# Fitting a minibinder to 5-formyltetrahydrofolate cyclo-ligase

Let's begin with the surface that the binder covered on our target, 5-formyltetrahydrofolate cyclo-ligase from Spiribacter. It was a patch of loops with short stretches of helix and strand, where exposed hydrophobic side chains lay among many arginines.

The target sequence: MTREPRDPATAAHKQALRQSLRAARRAVRGRAAAQAAAALTWRVQHLPIWQRARVVGLFLSGDGEIETTALIHAAHQAGKHVALPVIRPPRGQRGRRAVLQQGALVFRDYQPGDALRPGWLGIPEPIRTHRRVIPLNTLDLLLMPLVGFDDQGHRLGMGGGFYDRTLAARTRFRRPRLVGIAHACQQVSALPSEPWDQPLEACVTDQRTLTW

The starting helical minibinder: SEDEEEAEALVEELEEYADRARERMIEGRPNQQAIFHRLRAANLLAEILLSGEGLEESEEAVQDAEAQAESGEDQEELEELKRLHRRALRLLQ

Structure prediction before any mutation:
């Protein structure tokens, strides 16, 4: 299932937003990026859902995303299980186009000291084993990357639709609860939304926490 | 069909099992790793019944739960999970 809007004007608008917001988040560098990561980590740890969660989905930051290393460490220090996303190609197909169009995420258990290797699309992943898969509905909380988010809980991803395709499978289950994490500069006033988009329950930045 | 109705009933049983396991984790019951892997196994098995994928992962999660089980309660919960797993395997054939 494609995750791109069918209206060409909406697709062009989303693409322009992705370009500008990715540039803005990449501009947060050095000490400013370190300070943002620390502030984000503090704010996430003060969420009631974080404090209760035993199994947390997180990600390894890339392309200027707010750094998550301290938050992953905090989860492990609190005795939580951390799950990281790994791209799963569609059944019976292994080509790049099939992955981009139909691939989804599986979440794998990530323990302190685990080795990482390059995965699909260059995304680092824990060493792949079948024993380390954490099913989506086992996650209490999913902390999601994003390119942009708005005042109503809509989020804009990189355009591949991996999180939305993965989350569509949870129609029977109420878990995980969805929280975006981002730099404050990634907020916009409104985003176009599509029927398949999965809205956020909250978003935490280095500067504020928004709930919906 | 009769198999679809049985599969749906089994998914409901697995969801109840998973809910109990999660409650034990939240409550801080001992042997958290054993509970975590039972929770993981039940949820993987429910996914298989709904989507048809992931059987290898569910079998491995049961093995992980078995490796961590220490108490009599862990063993009782593991035996219930194994019964549910066998029922699911029959339906998937």
């Amino acid at each position: 299932m494609t995750r791109e809007p069918r209206d060409p004007a909406t697709a062009a608008h989303k693409q322009a937003l992705r370009q500008s917001l990715r540039a803005a988040r990449r501009a947060v560098r050095g000490r400013a990026a370190a300070q943002a990561a620390a502030a984000l980590t503090w704010r996430v740890q003060h969420l009631p859902i974080w404090q209760r969660a035993r199994v947390v989905g997180l990600f390894l930051s890339g392309d200027g995303e707010i750094e998550t290393t301290a938050l992953i460490h905090a989860a492990h220090q609190a005795g939580k299980h951390v799950a990281l996303p790994v791209i799963r190609p569609p059944r019976g197909q292994r080509g790049r186009r099939a992955v981009l169009q139909q691939g989804a995420l599986v979440f794998r258990d990530y323990q302190p000291g685990d080795a990482l290797r390059p995965g699909w699309l260059g995304i680092p992943e824990p060493i792949r084993t079948h024993r380390r898969v954490i099913p989506l509905n086992t996650l209490d909380l999913l902390l999601m990357p994003l390119v942009g988010f708005d005042d109503q809980g809509h989020r804009l991803g990189m355009g591949g639709g991996f999180y939305d395709r993965t989350l569509a499978a949870r129609t029977r289950f109420r878990r995980p609860r969805l929280v975006g994490i981002a730099h404050a500069c990634q907020q916009v006033s409104a985003l176009p939304s599509e029927p398949w988009d999965q809205p956020l329950e909250a978003c935490v930045t280095d500067q504020r926490t928004l709930t919906w | 069909s009769e198999d679809e109705e049985e599969a749906e009933a089994l998914v409901e049983e697995l969801e109840e099992y998973a809910d109990r396991a999660r409650e034990r984790m939240i409550e801080g019951r001992p042997n958290q790793q054993a509970i975590f892997h039972r929770l993981r196994a039940a949820n993987l098995l429910a996914e298989i019944l709904l989507s048809g994928e992931g059987l290898e992962e569910s079998e491995e999660a049961v093995q992980d739960a078995e490796a961590q089980a220490e108490s009599g309660e862990d063993q009782e919960e593991l035996e219930e999970l194994k019964r549910l797993h066998r029922r699911a395997l029959r339906l998937l054939q």

Every structure and effect I'll describe was computed, and none was confirmed by experiment.

At the start, the binder's first helix ran past target R54, D140 and the loop from R172 to R175. Its second helix followed target V133 through T138, and its third reached target R131 and V133. Each candidate was made from the best design so far, which I'll call the parent.

## 1. E60N

E60N against the parent was roughly a tie in predicted binding. On the binder's third helix, E60 had rested against target R131, whereas the shorter, neutral asparagine found no steady partner. That contact apparently mattered little, and the parent stayed.

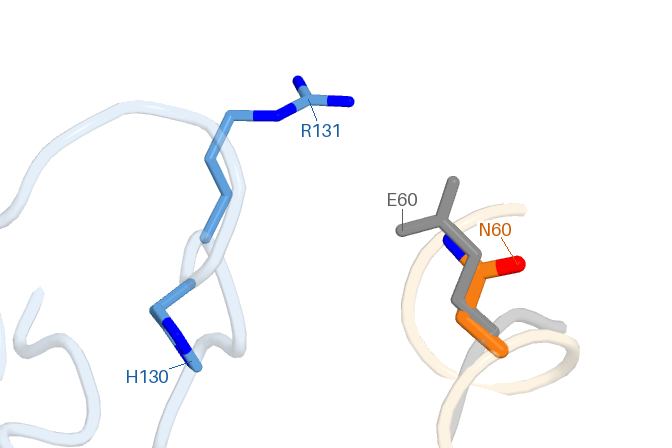
E60N near target H130 and R131, with the old side chain in gray, the new one in orange and target residues in blue. In every panel, a dashed line is a polar contact in that particular model; the discussion ignores those that don't recur across predictions.

## 2. I48V

I48V was a predicted gain for binding. Neither isoleucine nor the smaller valine made steady contact with the target from this second-helix position, so the contacts offered no explanation. V48 was carried forward.

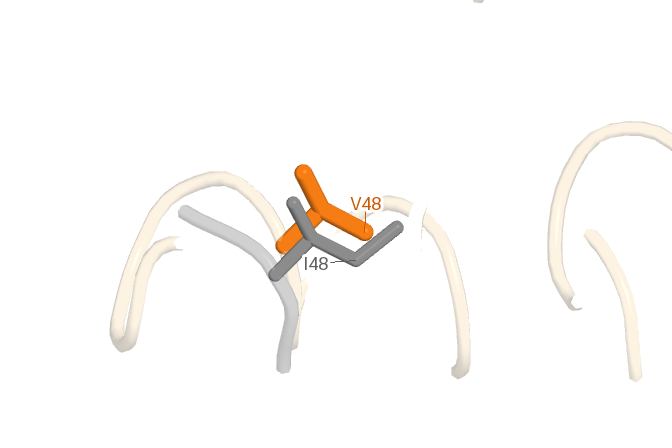
I48V, with no target residue close enough to be drawn.

## 3. E47W

At a glance, E47W seemed to hurt predicted binding. On the second helix, E47 had only grazed target P135, and tryptophan only grazed target A169. I'd infer that in this setting the large ring buried too little surface to pay its way. The parent stayed.

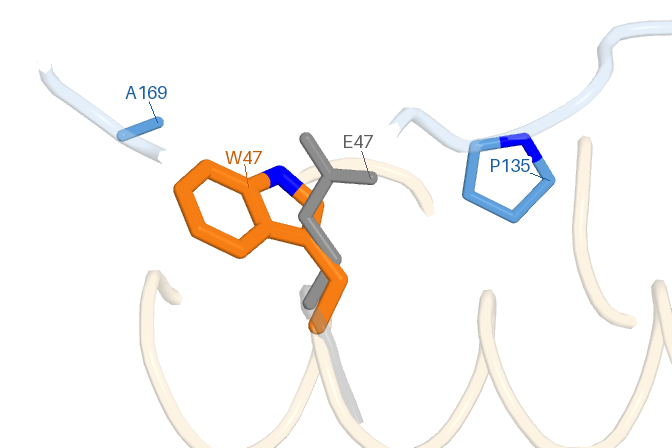
E47W beside target P135 and A169.

## 4. E15D+D19G+L44F

The binder bearing E15D+D19G+L44F was predicted to stick worse than the parent. On the first helix, E15 and D19 had formed salt bridges with target R172 and R175, respectively. Both bridges disappeared: D15 lay against target F173, and G19 had no steady partner. On the second helix, F44 kept leucine's contact with target P135 and added V133, while binder F36 lost target D109.

The missing bridges, or glycine's tendency to loosen helices, may have outweighed the extra packing, but I couldn't separate these effects. The candidate was dropped.

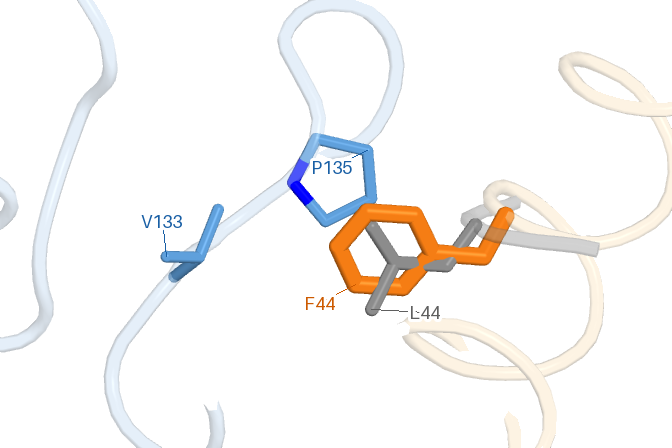
L44F beside target V133 and P135.

## 5. N43S+E47W+L50E

I'd call N43S+E47W+L50E a heavy loser for predicted binding. All three changes sat on the second helix. N43 had touched target P135 and hydrogen-bonded to N137 and T138; serine lost P135, kept a bond to T138 and bonded to N137 through backbone. W47 settled against target L136, A169, R170 and F173. E50 added a salt bridge to leucine's contact with target R172 and reached F173, while binder E15 lost its own bridge to R172.

So the interface gained packing, and the contacts did not readily explain the drop. The parent stayed.

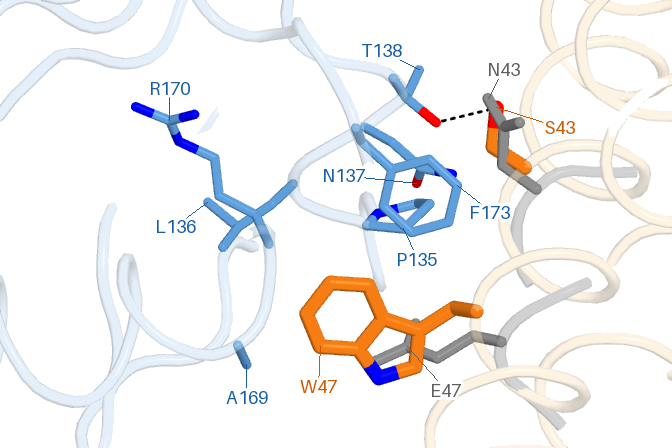
N43S and E47W among target P135 to T138, A169, R170 and F173.

## 6. N43S

N43S alone against the parent gave a large predicted binding advantage to the parent. Serine still touched target P135 and hydrogen-bonded to T138, but asparagine's packing and hydrogen bond with target N137 were gone. With these neighbors, the shorter side chain apparently left N137 unattended. The change was set aside.

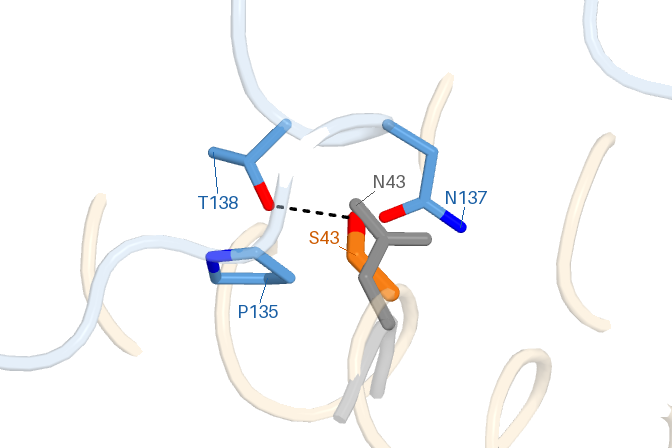
N43S beside target P135, N137 and T138.

## 7. F36H

F36H was a large loss for modelled binding. From the second helix, F36 had nestled against target V55, H81, D109 and I134. With histidine, the binder could not be placed reliably, leaving no new contacts to read. A smaller, more polar ring probably suited this partly hydrophobic patch poorly. F36 stayed.

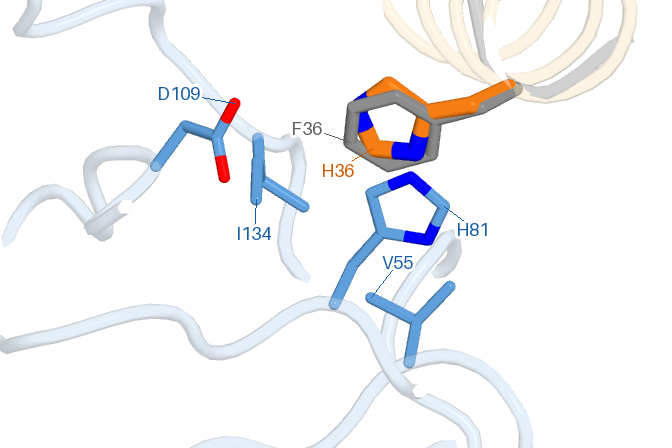
F36H laid onto the parent's pose, near target V55, H81, D109 and I134.

## 8. L44F+E47W+L50E

On a quick look, L44F+E47W+L50E seemed to help predicted binding. F44 covered target V133 as well as P135. Where E47 had merely brushed the target, W47 lay against L136, N137, A169, R170 and F173. E50 touched target R172 and F173, giving the arginine a countercharge that leucine could not. Elsewhere, binder N43 traded packing on target P135 for T138, and binder E8 lost its bridge to target R172.

Each change had already appeared in a losing candidate, which suggested that the combination mattered. This became the parent.

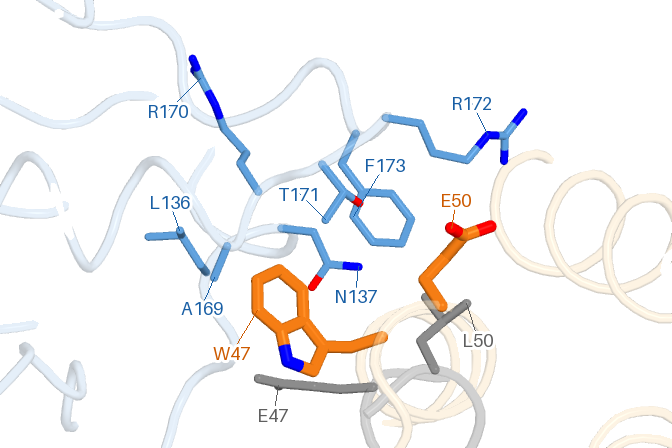
E47W and L50E near target L136, N137 and A169 through F173.

## 9. R22D+M25D+E60Y

The binder carrying R22D+M25D+E60Y was expected to hold on far worse than the parent. On the first helix, R22 had bridged to target D140 and hydrogen-bonded to the backbone of N137 and T138, while M25 leaned on target R54. E60 had only skimmed target H130 and R131.

The candidate had no trustworthy placement and was dropped. I suspected the acid introduced near target D140, though any of the three changes could have contributed.

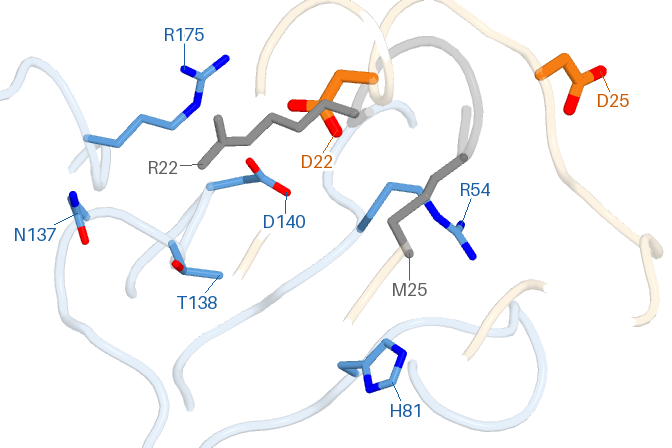
R22D and M25D laid onto the parent's pose, near target R54, N137, T138, D140 and R175.

## 10. W47R

I'd rate W47R a loser for predicted binding, by a wide margin. Tryptophan's packing against target L136, N137, A169, R170 and F173 vanished, and the arginine ended up near target R88. Giving up a broad buried surface for two neighboring positive charges was the likely cost. W47 stayed.

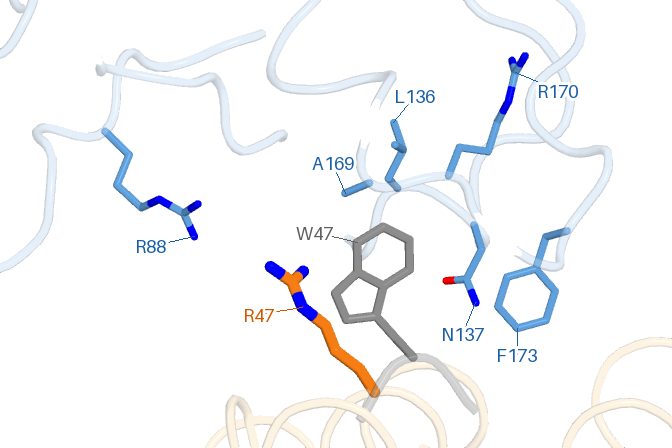
W47R among target R88, L136, N137, A169, R170 and F173.

## 11. R22Y

Between R22Y and the parent, computed binding strongly favored the parent. Tyrosine still touched target R175 and hydrogen-bonded to the backbone of T138. However, it lost the bond to the backbone of target N137, and the salt bridge with D140 became a hydrogen bond. Arginine's charge and multiple donors seemed hard to replace, even though new salt bridges formed elsewhere. R22 stayed.

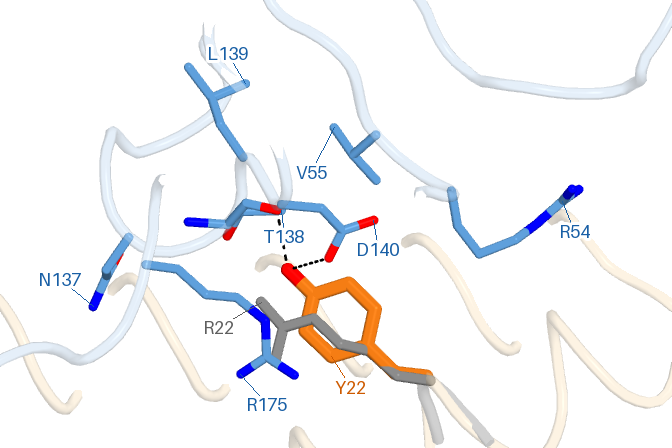
R22Y near target N137, T138, D140 and R175.

## 12. V11M+E15Y+W47L

V11M+E15Y+W47L was a steep loss for predicted binding. On the first helix, position 11 remained at the fringe of the interface, and Y15 kept glutamate's contact with target F173 but lost its bridge to R172. L47 reached only target P135 and F173, and binder E50 slipped off F173. Reduced coverage at position 47 was a plausible cause, though not an isolated one. The parent stayed.

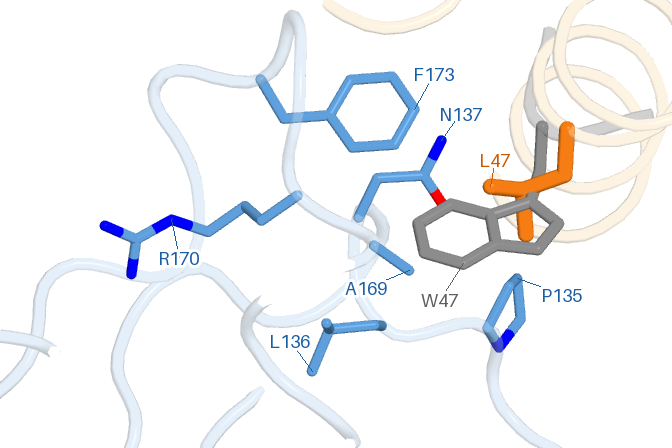
W47L among target P135, L136, N137, A169, R170 and F173.

## 13. E8D+W47Y+E50Q

In brief, E8D+W47Y+E50Q seemed to hurt modelled binding badly. On the first helix, E8 had lacked a steady partner, and D8 scarcely reached target R172. Y47 reduced tryptophan's broad contact to a light touch on target A169. Neutral Q50 lost the salt bridge and only brushed target R172. Either of these last two losses could have driven the result, and the candidate was dropped.

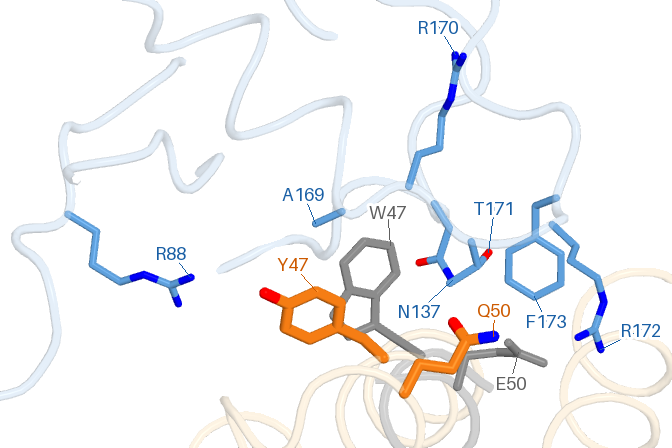
W47Y and E50Q near target R88, N137 and A169 through F173.

## 14. N43S

This time, the binder bearing N43S was predicted to stick far better than the parent. Serine made the same kinds of contact with target N137 and T138 as asparagine had. Binder W47 gained target P135, while binder E15 lost its bridge to target R172, F36 lost target I134, and L39 lost target T138. Perhaps the smaller residue let the nearby rings settle closer.

Notice that this candidate differed from the fifth only in having F44 instead of leucine. In this background, then, phenylalanine made the difference. S43 was carried forward.

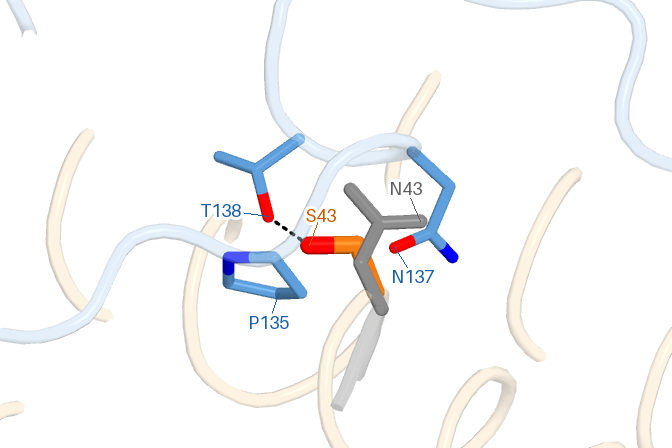
N43S next to target P135, N137 and T138.

## 15. F44P

I'd call F44P a major loser for computed binding. Phenylalanine had spanned target V133 and P135, but proline kept only P135, and binder W47 lost target P135 and L136. Proline lacks the backbone hydrogen that a helix normally uses, so it may have distorted the second helix as well as removing the aromatic ring. F44 stayed.

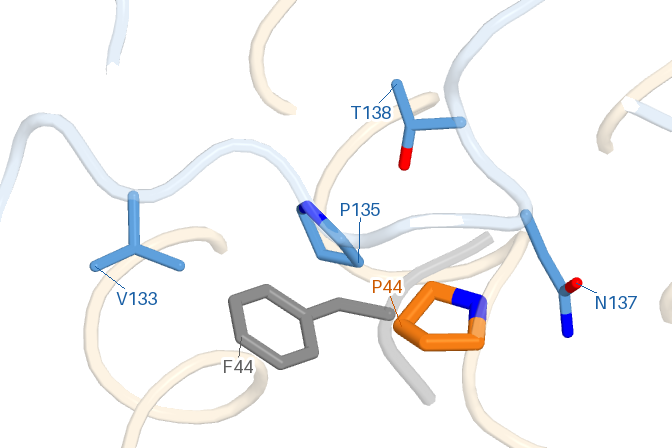
F44P near target V133, P135, N137 and T138.

## 16. V11T+L39E+R40L

V11T+L39E+R40L against the parent left the parent far ahead in predicted binding. V11 had rested on target F173. On the second helix, L39 had lightly touched target V55 and T138, and R40 had hydrogen-bonded to the backbone of target V133.

No reliable complex emerged for the candidate. Leucine could not supply arginine's side-chain hydrogen bond, and the other changes put polar groups near hydrophobic surface, but I couldn't apportion the blame. The parent stayed.

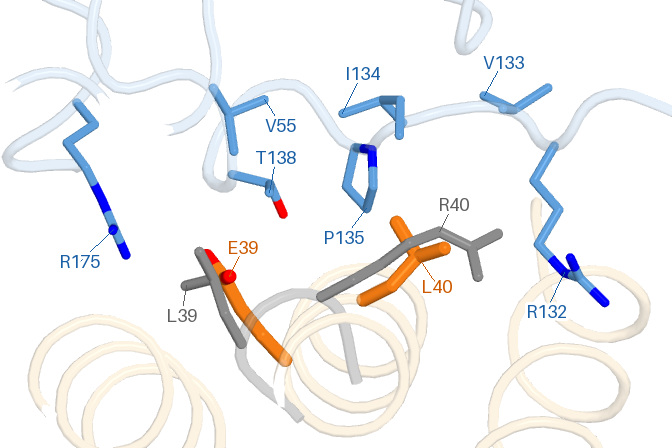
R40L and L39E near target V55, R132 through P135, and T138.

## What this target wanted

The best design was candidate 14, which carried N43S+F44's parent change L44F, together with E47W+I48V+L50E, and was predicted to bind far better than the start.

Its sequence: SEDEEEAEALVEELEEYADRARERMIEGRPNQQAIFHRLRAASFLAWVLESGEGLEESEEAVQDAEAQAESGEDQEELEELKRLHRRALRLLQ

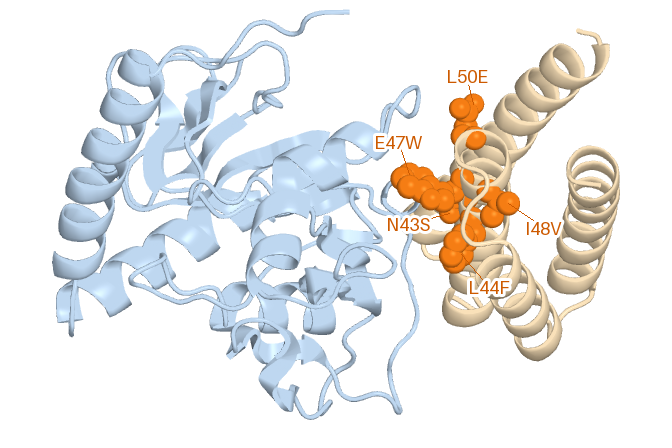
The whole final complex, with the target in pale blue, the binder in pale orange and side chains that differ from the start as orange spheres.

So what should you take home? The predictions favored a row of aromatic side chains along the binder's second helix: F36 on target V55 and H81, F44 on target V133 and P135, and W47 between target P135 to N137 and A169, R170 and F173. At binder position 43, a small hydrogen-bonding serine was favored only with F44, W47 and E50 all present. Valine was preferred at position 48, for no visible reason.

Around that core, the favored design matched charges, with binder E50 facing target R172, D19 facing target R174 and R175, and E23 facing target R52, although none of these was tested alone. Even on this positive surface, binder arginines had a place: R22 engaged target D140 and nearby backbone, and R40 reached the backbone of target V133.

The predictions argued against histidine at binder position 36, proline at 44, and giving up R22 or a well-seated W47. They also favored judging neighboring positions together, since the same change could lose heavily in one parent and win in another.